The target is a CC-type glutaredoxin from vascular plants (Tracheophyta).

Target sequence (residues unprefixed): MERVERMVSENAVVIFSMSSCCMCHVVKSLLCSLGVNPTVYEMDEESDGGDMEEALARIMGDSQVVPTVFIGGKLIGGLDQVMAAHISGSLVPQLKEAGALWL

Starting antibody Fv (heavy chain H: and light chain L:, each numbered sequentially): VH: QVQLVQSGAEVKKPGASVKVSCKASGYTSTSRFTHWVRQAPGQGLEWMGYITRDSKSIKYAQNFQDRVTMTRDTSISTAYMELSRLRSDDTAVYYCARGGSGDTRHFFLYWGQGTTVTVSS VL: DIVMSQSPSSLSASVGDRVTITCKSSQSVYMSILGKDLLAWYQQKPGKSPKLLIYWASTRLSGVPDRFSGSGSGTDFTLTISSLQPEDFATYYCQQNRDLYTFGQGTKLEIK

A model of the two together, with the target as the first chain:
């Protein structure tokens, strides 16, 4: 729990991810296409990945925790929520407010 | 509408084990966490642990860590709590509980009817 | 581990009275990622399962009478019943779920 909070407070954009997750690749690609360099935590490649997955499940209230995107320390959600924010036009302003985008 | 239906009352001797079931009926789409809570006679509520729908996340309260096992069978929408090495102070009502959808997913919106477990010599 | 302390342990009041029950946590139950206090209030009548009343410290569950209100933040929380009714005889529990799940010891409310 505390490590999740520290990571999202210290980085403009955080993606909690599994390296084998197709939806996680879509989210990474979308943000990279917008010019964002997200901080990606690949939980299946980290020794504390299981502890982080459990913490995210409690935060999300759901056992499915990847992808999970934070922008400016604020939870955006998974692929569906990121796509909804992009389509509605609210994603780019949130990225700018967090300092993840210039201009 | 979600209902949680638990197995019937149990009478056990010290040293035995008990396995309580909790079946979700109605709609299957609510919070993925199934919690277990017990209440000894005249006492407060005590959280025992949770298991998620996919069984990927299981957490036990420290007091029960060495005696409790939580499992589930998703094909019949049923969660189980097994408590071993029973003692007389394990006499209690055992509840299962689940969150709702949306904002209520973090809280215990749905409760089973409770299963009375009596441990006596 | 977050310890939840309720006060009082029991009280008696008359129909129409305003009743206040407090709950204090040993650590903050605020989750900055969600911007919410992970604190709930439950009502339990004898022989019945607990019933959720208030979640996120102050949000009343749909169908709960508006005489029930929750307030507070961080470590100090209050459940208020503004005009006590006969059906409000019950035991009330606060619960935190910021770090695992912990209930207060309960407050038994008796109607005079």

All structures and effects on binding are computed predictions, plausible but unmeasured.

Round 1 changes K to R at position H:59, where the CDR-H2 lysine forms a salt bridge with E54. Predicted target engagement is comparable to that of the starting design, which remains the baseline. Arginine keeps both the charge and the bridge.

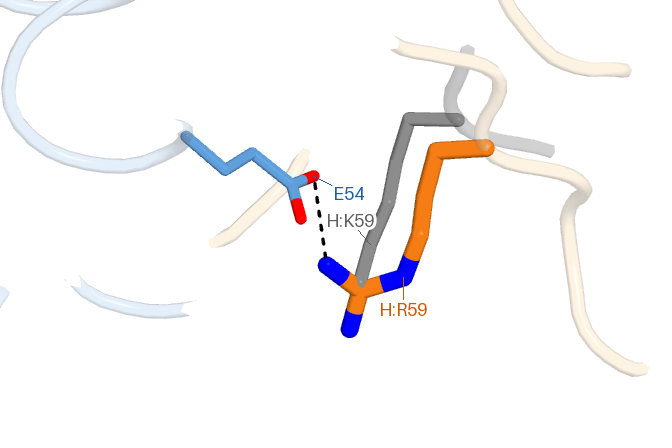
K to R at position H:59 beside E54, with the old side chain gray, the new one orange and target residues blue. Here and below, any dashes link polar atoms that lie close in one sampled model; only those that persist from model to model count as bonds in the text.

Round 2 changes L to Y at position L:34, a CDR-L1 residue that grazes I59 and L75. The predicted consequence is weakened binding. The tyrosine cannot be placed reliably, so the cause is unclear.

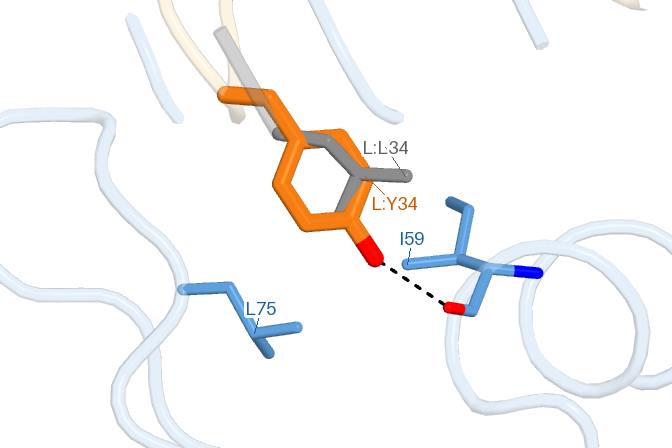
L to Y at position L:34, with I59 and L75.

Round 3 changes S to F at position H:57 in CDR-H2, where serine scarcely reaches E54. Predicted binding rises sharply, and this becomes the baseline. The ring packs against E53, E54 and A57, probably covering surface that serine leaves exposed. Elsewhere, H:K56 gains a salt bridge with E53.

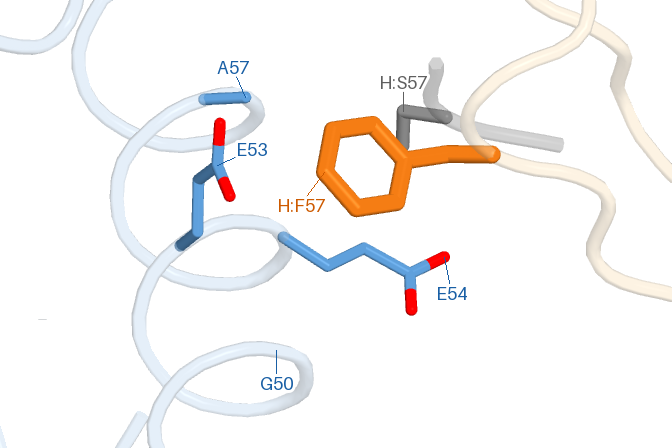
S to F at position H:57, with G50, E53, E54 and A57.

Round 4 changes L to I at position L:100, a CDR-L3 residue in marginal contact with R58. Modelled engagement is comparable, and the baseline stands. Isoleucine is equally peripheral, although hydrogen bonds shift elsewhere.

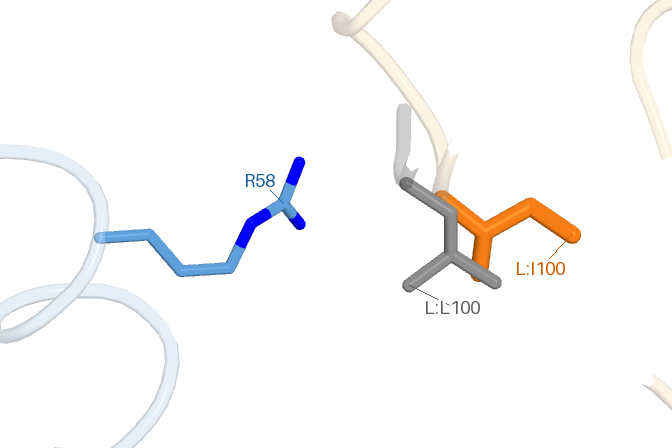
L to I at position L:100, with R58.

Round 5 changes R to E at position L:98, where the CDR-L3 arginine forms a salt bridge with E5. The expected consequence is weaker binding. Glutamate finds no stable contact, probably because an acid cannot pair with E5 and may repel it.

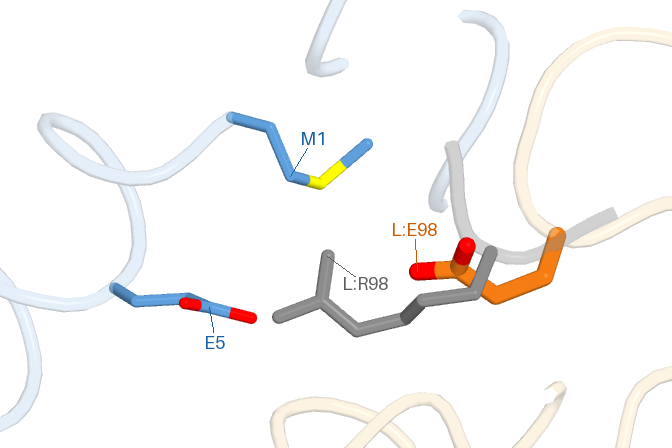
R to E at position L:98, with M1 and E5.

Round 6 changes L to K at position L:100, at the fringe of R58. Predicted binding stays level, and leucine is retained. Lysine also hardly reaches R58, which may explain why its charge is tolerated.

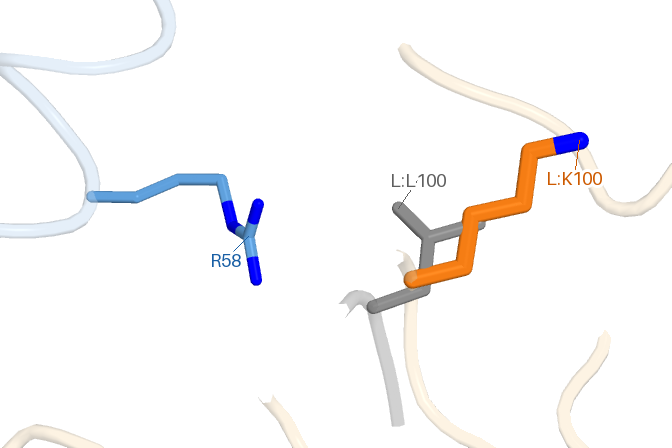
L to K at position L:100, with R58.

Round 7 combines Y to P at position H:50, R to L at position H:105 and L to P at position L:100. H:Y50 in CDR-H2 hydrogen-bonds to E54 and lies against R58, which L:L100 grazes. H:R105 in CDR-H3 hydrogen-bonds to the M60 backbone and rests on M60 and G61. Predicted engagement is greatly reduced. H:P50 has no stable contact, H:L105 keeps only G61, L:P100 stays peripheral, and H:F33 loses R58. Lost contacts and proline's backbone constraints may both contribute, but no single change can be blamed.

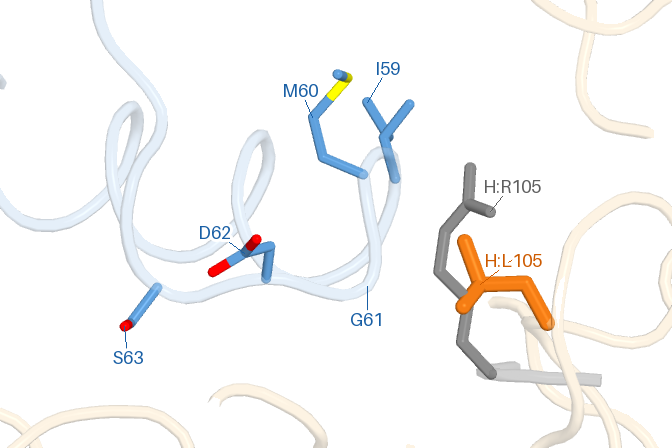
R to L at position H:105, with I59 through S63.

Round 8 changes Y to D at position H:50, replacing the ring that contacts E54 and R58. Binding is predicted to be preserved, and the baseline stands. Aspartate forms a salt bridge with R58, while H:S31 gains hydrogen bonds to D62 and S63, plausibly offsetting the lost contacts.

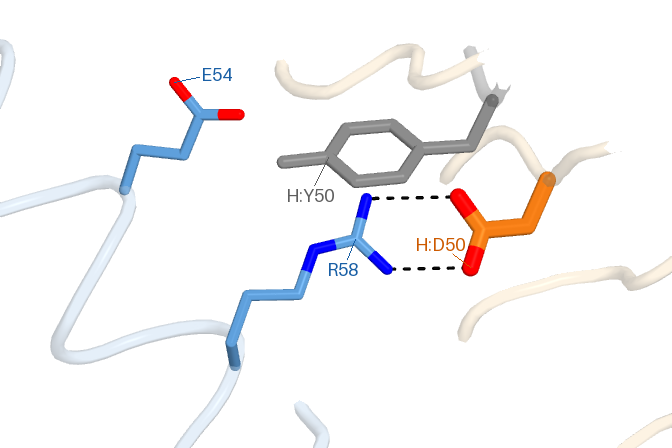
Y to D at position H:50, with E54 and R58.

Round 9 changes N to T at position L:97, a CDR-L3 residue without a persistent target contact. Computed binding rises, and the change is carried forward. The threonine backbone hydrogen-bonds to R58, H:D54 and H:F57 reach S63, and L:S32 bonds to E5, although H:R32 loses a salt bridge with D62. The benefit is probably indirect, through loop positioning.

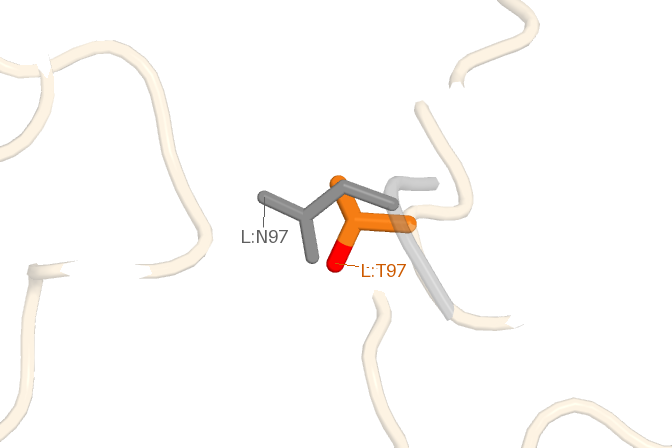
N to T at position L:97, with no target residue close enough to show.

Round 10 combines Y to L at position H:50, R to T at position L:98 and Y to L at position L:101 in CDR-L3. All three original residues contact R58, while H:Y50 also bonds to E54 and L:R98 pairs with E5. Predicted engagement is reduced. Neither leucine holds a contact, and L:T98 keeps only the backbone bond to R58. Losing the E5 bridge may contribute, as in round 5, but its share is not isolated.

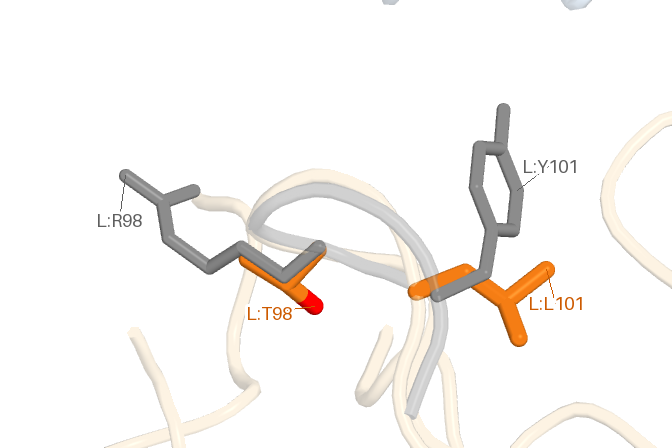
R to T at position L:98 and Y to L at position L:101, with the old binder overlaid on the new pose and no target residue close enough to show.

Round 11 changes T to L at position H:52, where the CDR-H2 threonine sits against S63. The modelled consequence is weakened binding. Leucine touches both D62 and S63, but H:F33 loses D62, H:F57 loses S63, and H:H106 loses its bond to the R58 backbone. The larger side chain may crowd its neighbours.

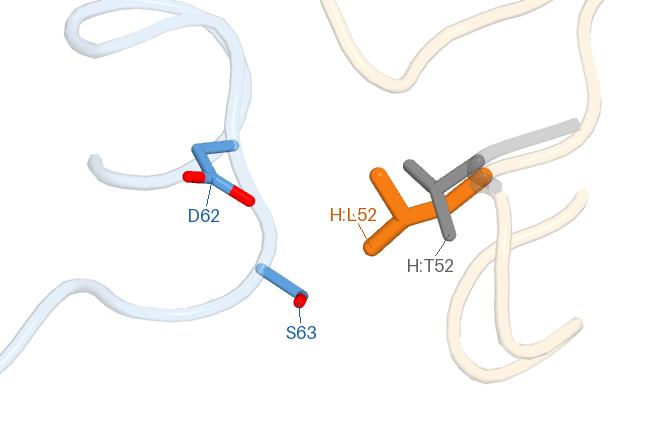
T to L at position H:52, with D62 and S63.

Round 12 changes F to H at position H:57, whose ring covers E53, E54, A57 and S63. Predicted binding drops. Histidine keeps the other contacts but loses A57, and L:Y101 disengages from R58. As with serine, a smaller, more polar side chain seems to suit this patch less well.

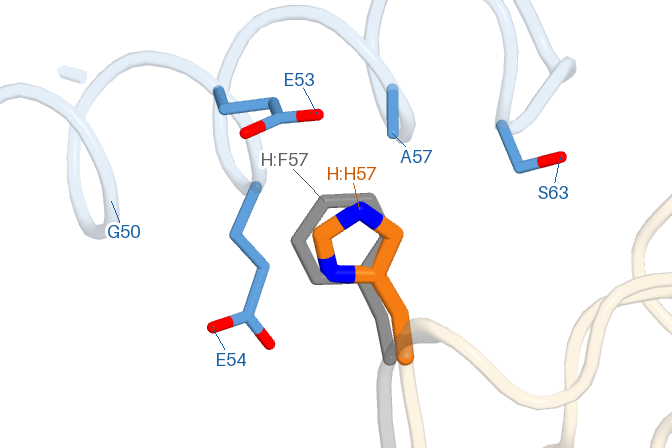
F to H at position H:57, with G50, E53, E54, A57 and S63.

Round 13 changes Y to H at position L:30, a CDR-L1 residue that skims E5. Expected engagement is comparable, and tyrosine is retained. Histidine is just as marginal, suggesting that neither ring contributes much directly.

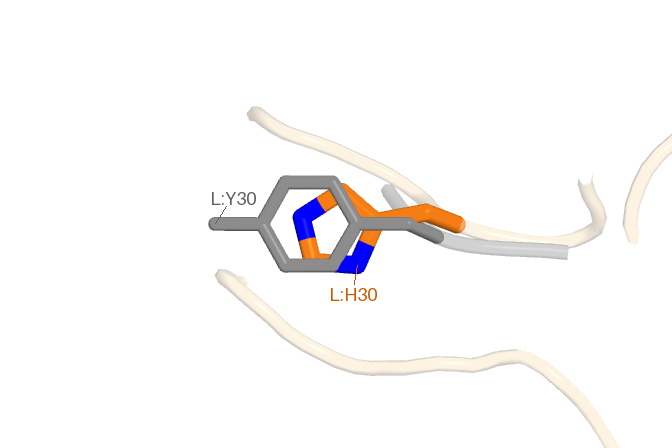
Y to H at position L:30, with no target residue close enough to show.

Round 14 combines R to D at position H:32, H to N at position H:106 and I to V at position L:33. H:R32 in CDR-H1 shares a backbone hydrogen bond with G61 and touches D62. H:H106 in CDR-H3 bonds to the R58 and I59 backbones and rests on I59. L:I33 in CDR-L1 packs against V4, E5, V8 and F70. The predicted consequence is strengthened binding, and all three changes enter the baseline.

H:D32 keeps the old contacts and adds hydrogen bonds to S63, despite the like charge of nearby D62. H:N106 retains the bonds to the target backbone, and L:V33 exchanges V4 for I59. The smaller side chains may settle better together, but none can be credited alone.

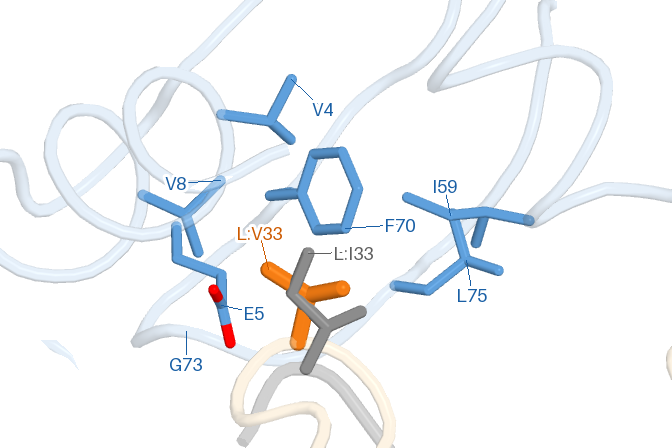
I to V at position L:33, with target residues including V4, E5, V8, I59 and F70.

Round 15 changes Y to L at position L:101, where tyrosine leans on R58. Predicted binding stays level, and the baseline stands. Leucine makes no lasting contact, so this packing appears dispensable here.

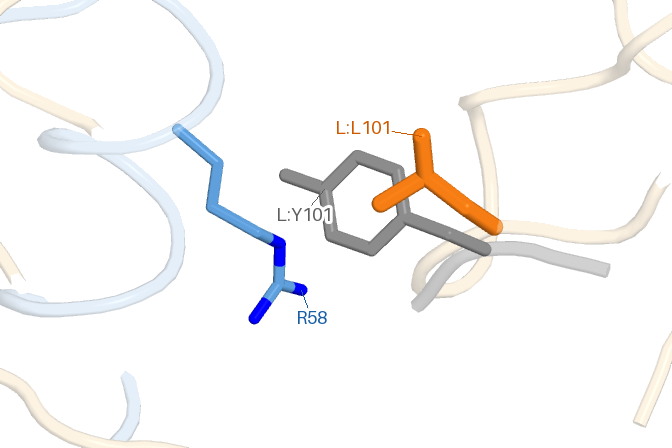
Y to L at position L:101, with R58.

Round 16 combines R to H at position H:105, S to D at position L:32 and Y to E at position L:101. H:R105 now bonds to the I59 backbone and covers M60 and G61, L:S32 in CDR-L1 hydrogen-bonds to E5, and L:Y101 touches R58. Computed engagement is comparable, and the changes are not kept. Histidine reproduces the arginine's contacts, L:D32 trades E5 for a backbone hydrogen bond to K74, and L:E101 has no stable partner. The retained and new contacts may cushion the losses.

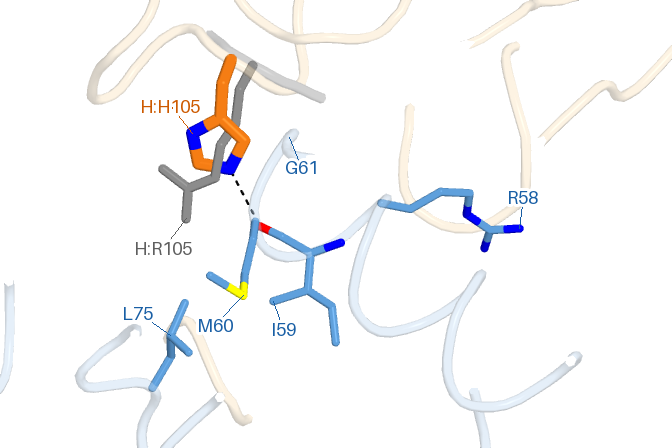
R to H at position H:105, with R58 through G61 and L75.

Round 17 changes K to F at position H:59, where lysine pairs with E54 but lies near the positive R58. Binding is expected to be preserved, and lysine is retained. Phenylalanine only brushes both residues, so relief of repulsion may balance the lost salt bridge.

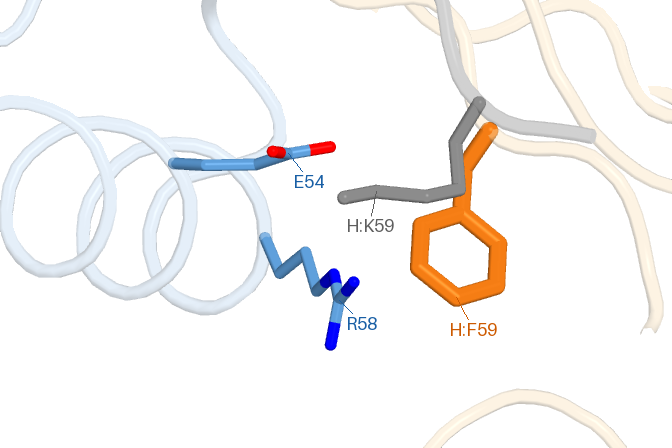
K to F at position H:59, with E54 and R58.

Round 18 changes D to K at position H:32, where aspartate contacts G61, D62 and S63. Modelled binding stays level, and the baseline stands. Lysine loses the S63 bonds but keeps the G61 backbone bond and the D62 packing. Arginine and aspartate also make these two contacts, which may matter more than charge.

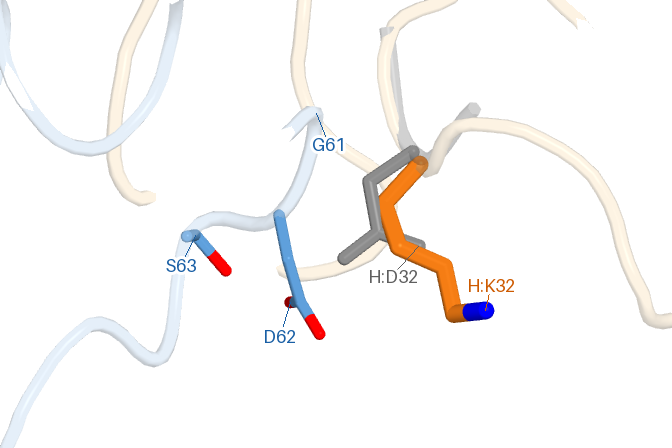
D to K at position H:32, with G61, D62 and S63.

The best design is the baseline from round 14. It carries S to F at position H:57, N to T at position L:97, R to D at position H:32, H to N at position H:106 and I to V at position L:33. Its predicted binding is far better than that of the start, and its interface is modelled with moderate confidence.

Final sequence: VH: QVQLVQSGAEVKKPGASVKVSCKASGYTSTSDFTHWVRQAPGQGLEWMGYITRDSKFIKYAQNFQDRVTMTRDTSISTAYMELSRLRSDDTAVYYCARGGSGDTRNFFLYWGQGTTVTVSS VL: DIVMSQSPSSLSASVGDRVTITCKSSQSVYMSVLGKDLLAWYQQKPGKSPKLLIYWASTRLSGVPDRFSGSGSGTDFTLTISSLQPEDFATYYCQQTRDLYTFGQGTKLEIK

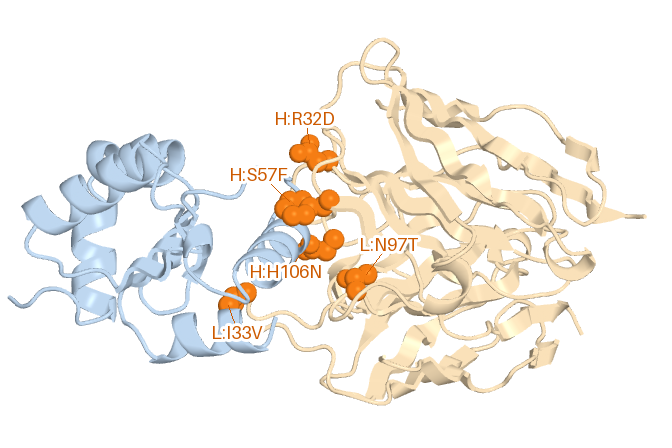
The final complex, with the target pale blue, the binder pale orange and side chains that differ from the start as orange spheres.

For this target, the predictions most clearly favor a hydrophobic ring, phenylalanine, at H:57 against E53, E54 and A57. They also favor a positive side chain at L:98 facing E2 and E5, a compact residue at H:52 beside S63, and threonine at L:97. In the best design, H:F33 covers A57, R58 and G61, polar residues at H:105 and H:106 bond to the target backbone, and an aliphatic residue at L:33 meets V8, I59 and F70, although none of these is tested alone. H:50 accepts tyrosine or aspartate, both of which engage R58, while H:32, H:59, L:30, L:100 and L:101 tolerate the single changes tried.

The predictions disfavor an acid at L:98, leucine at H:52, serine or histidine at H:57 and tyrosine at L:34, as well as combinations that strip polar contacts from H:50 together with H:105 or L:98.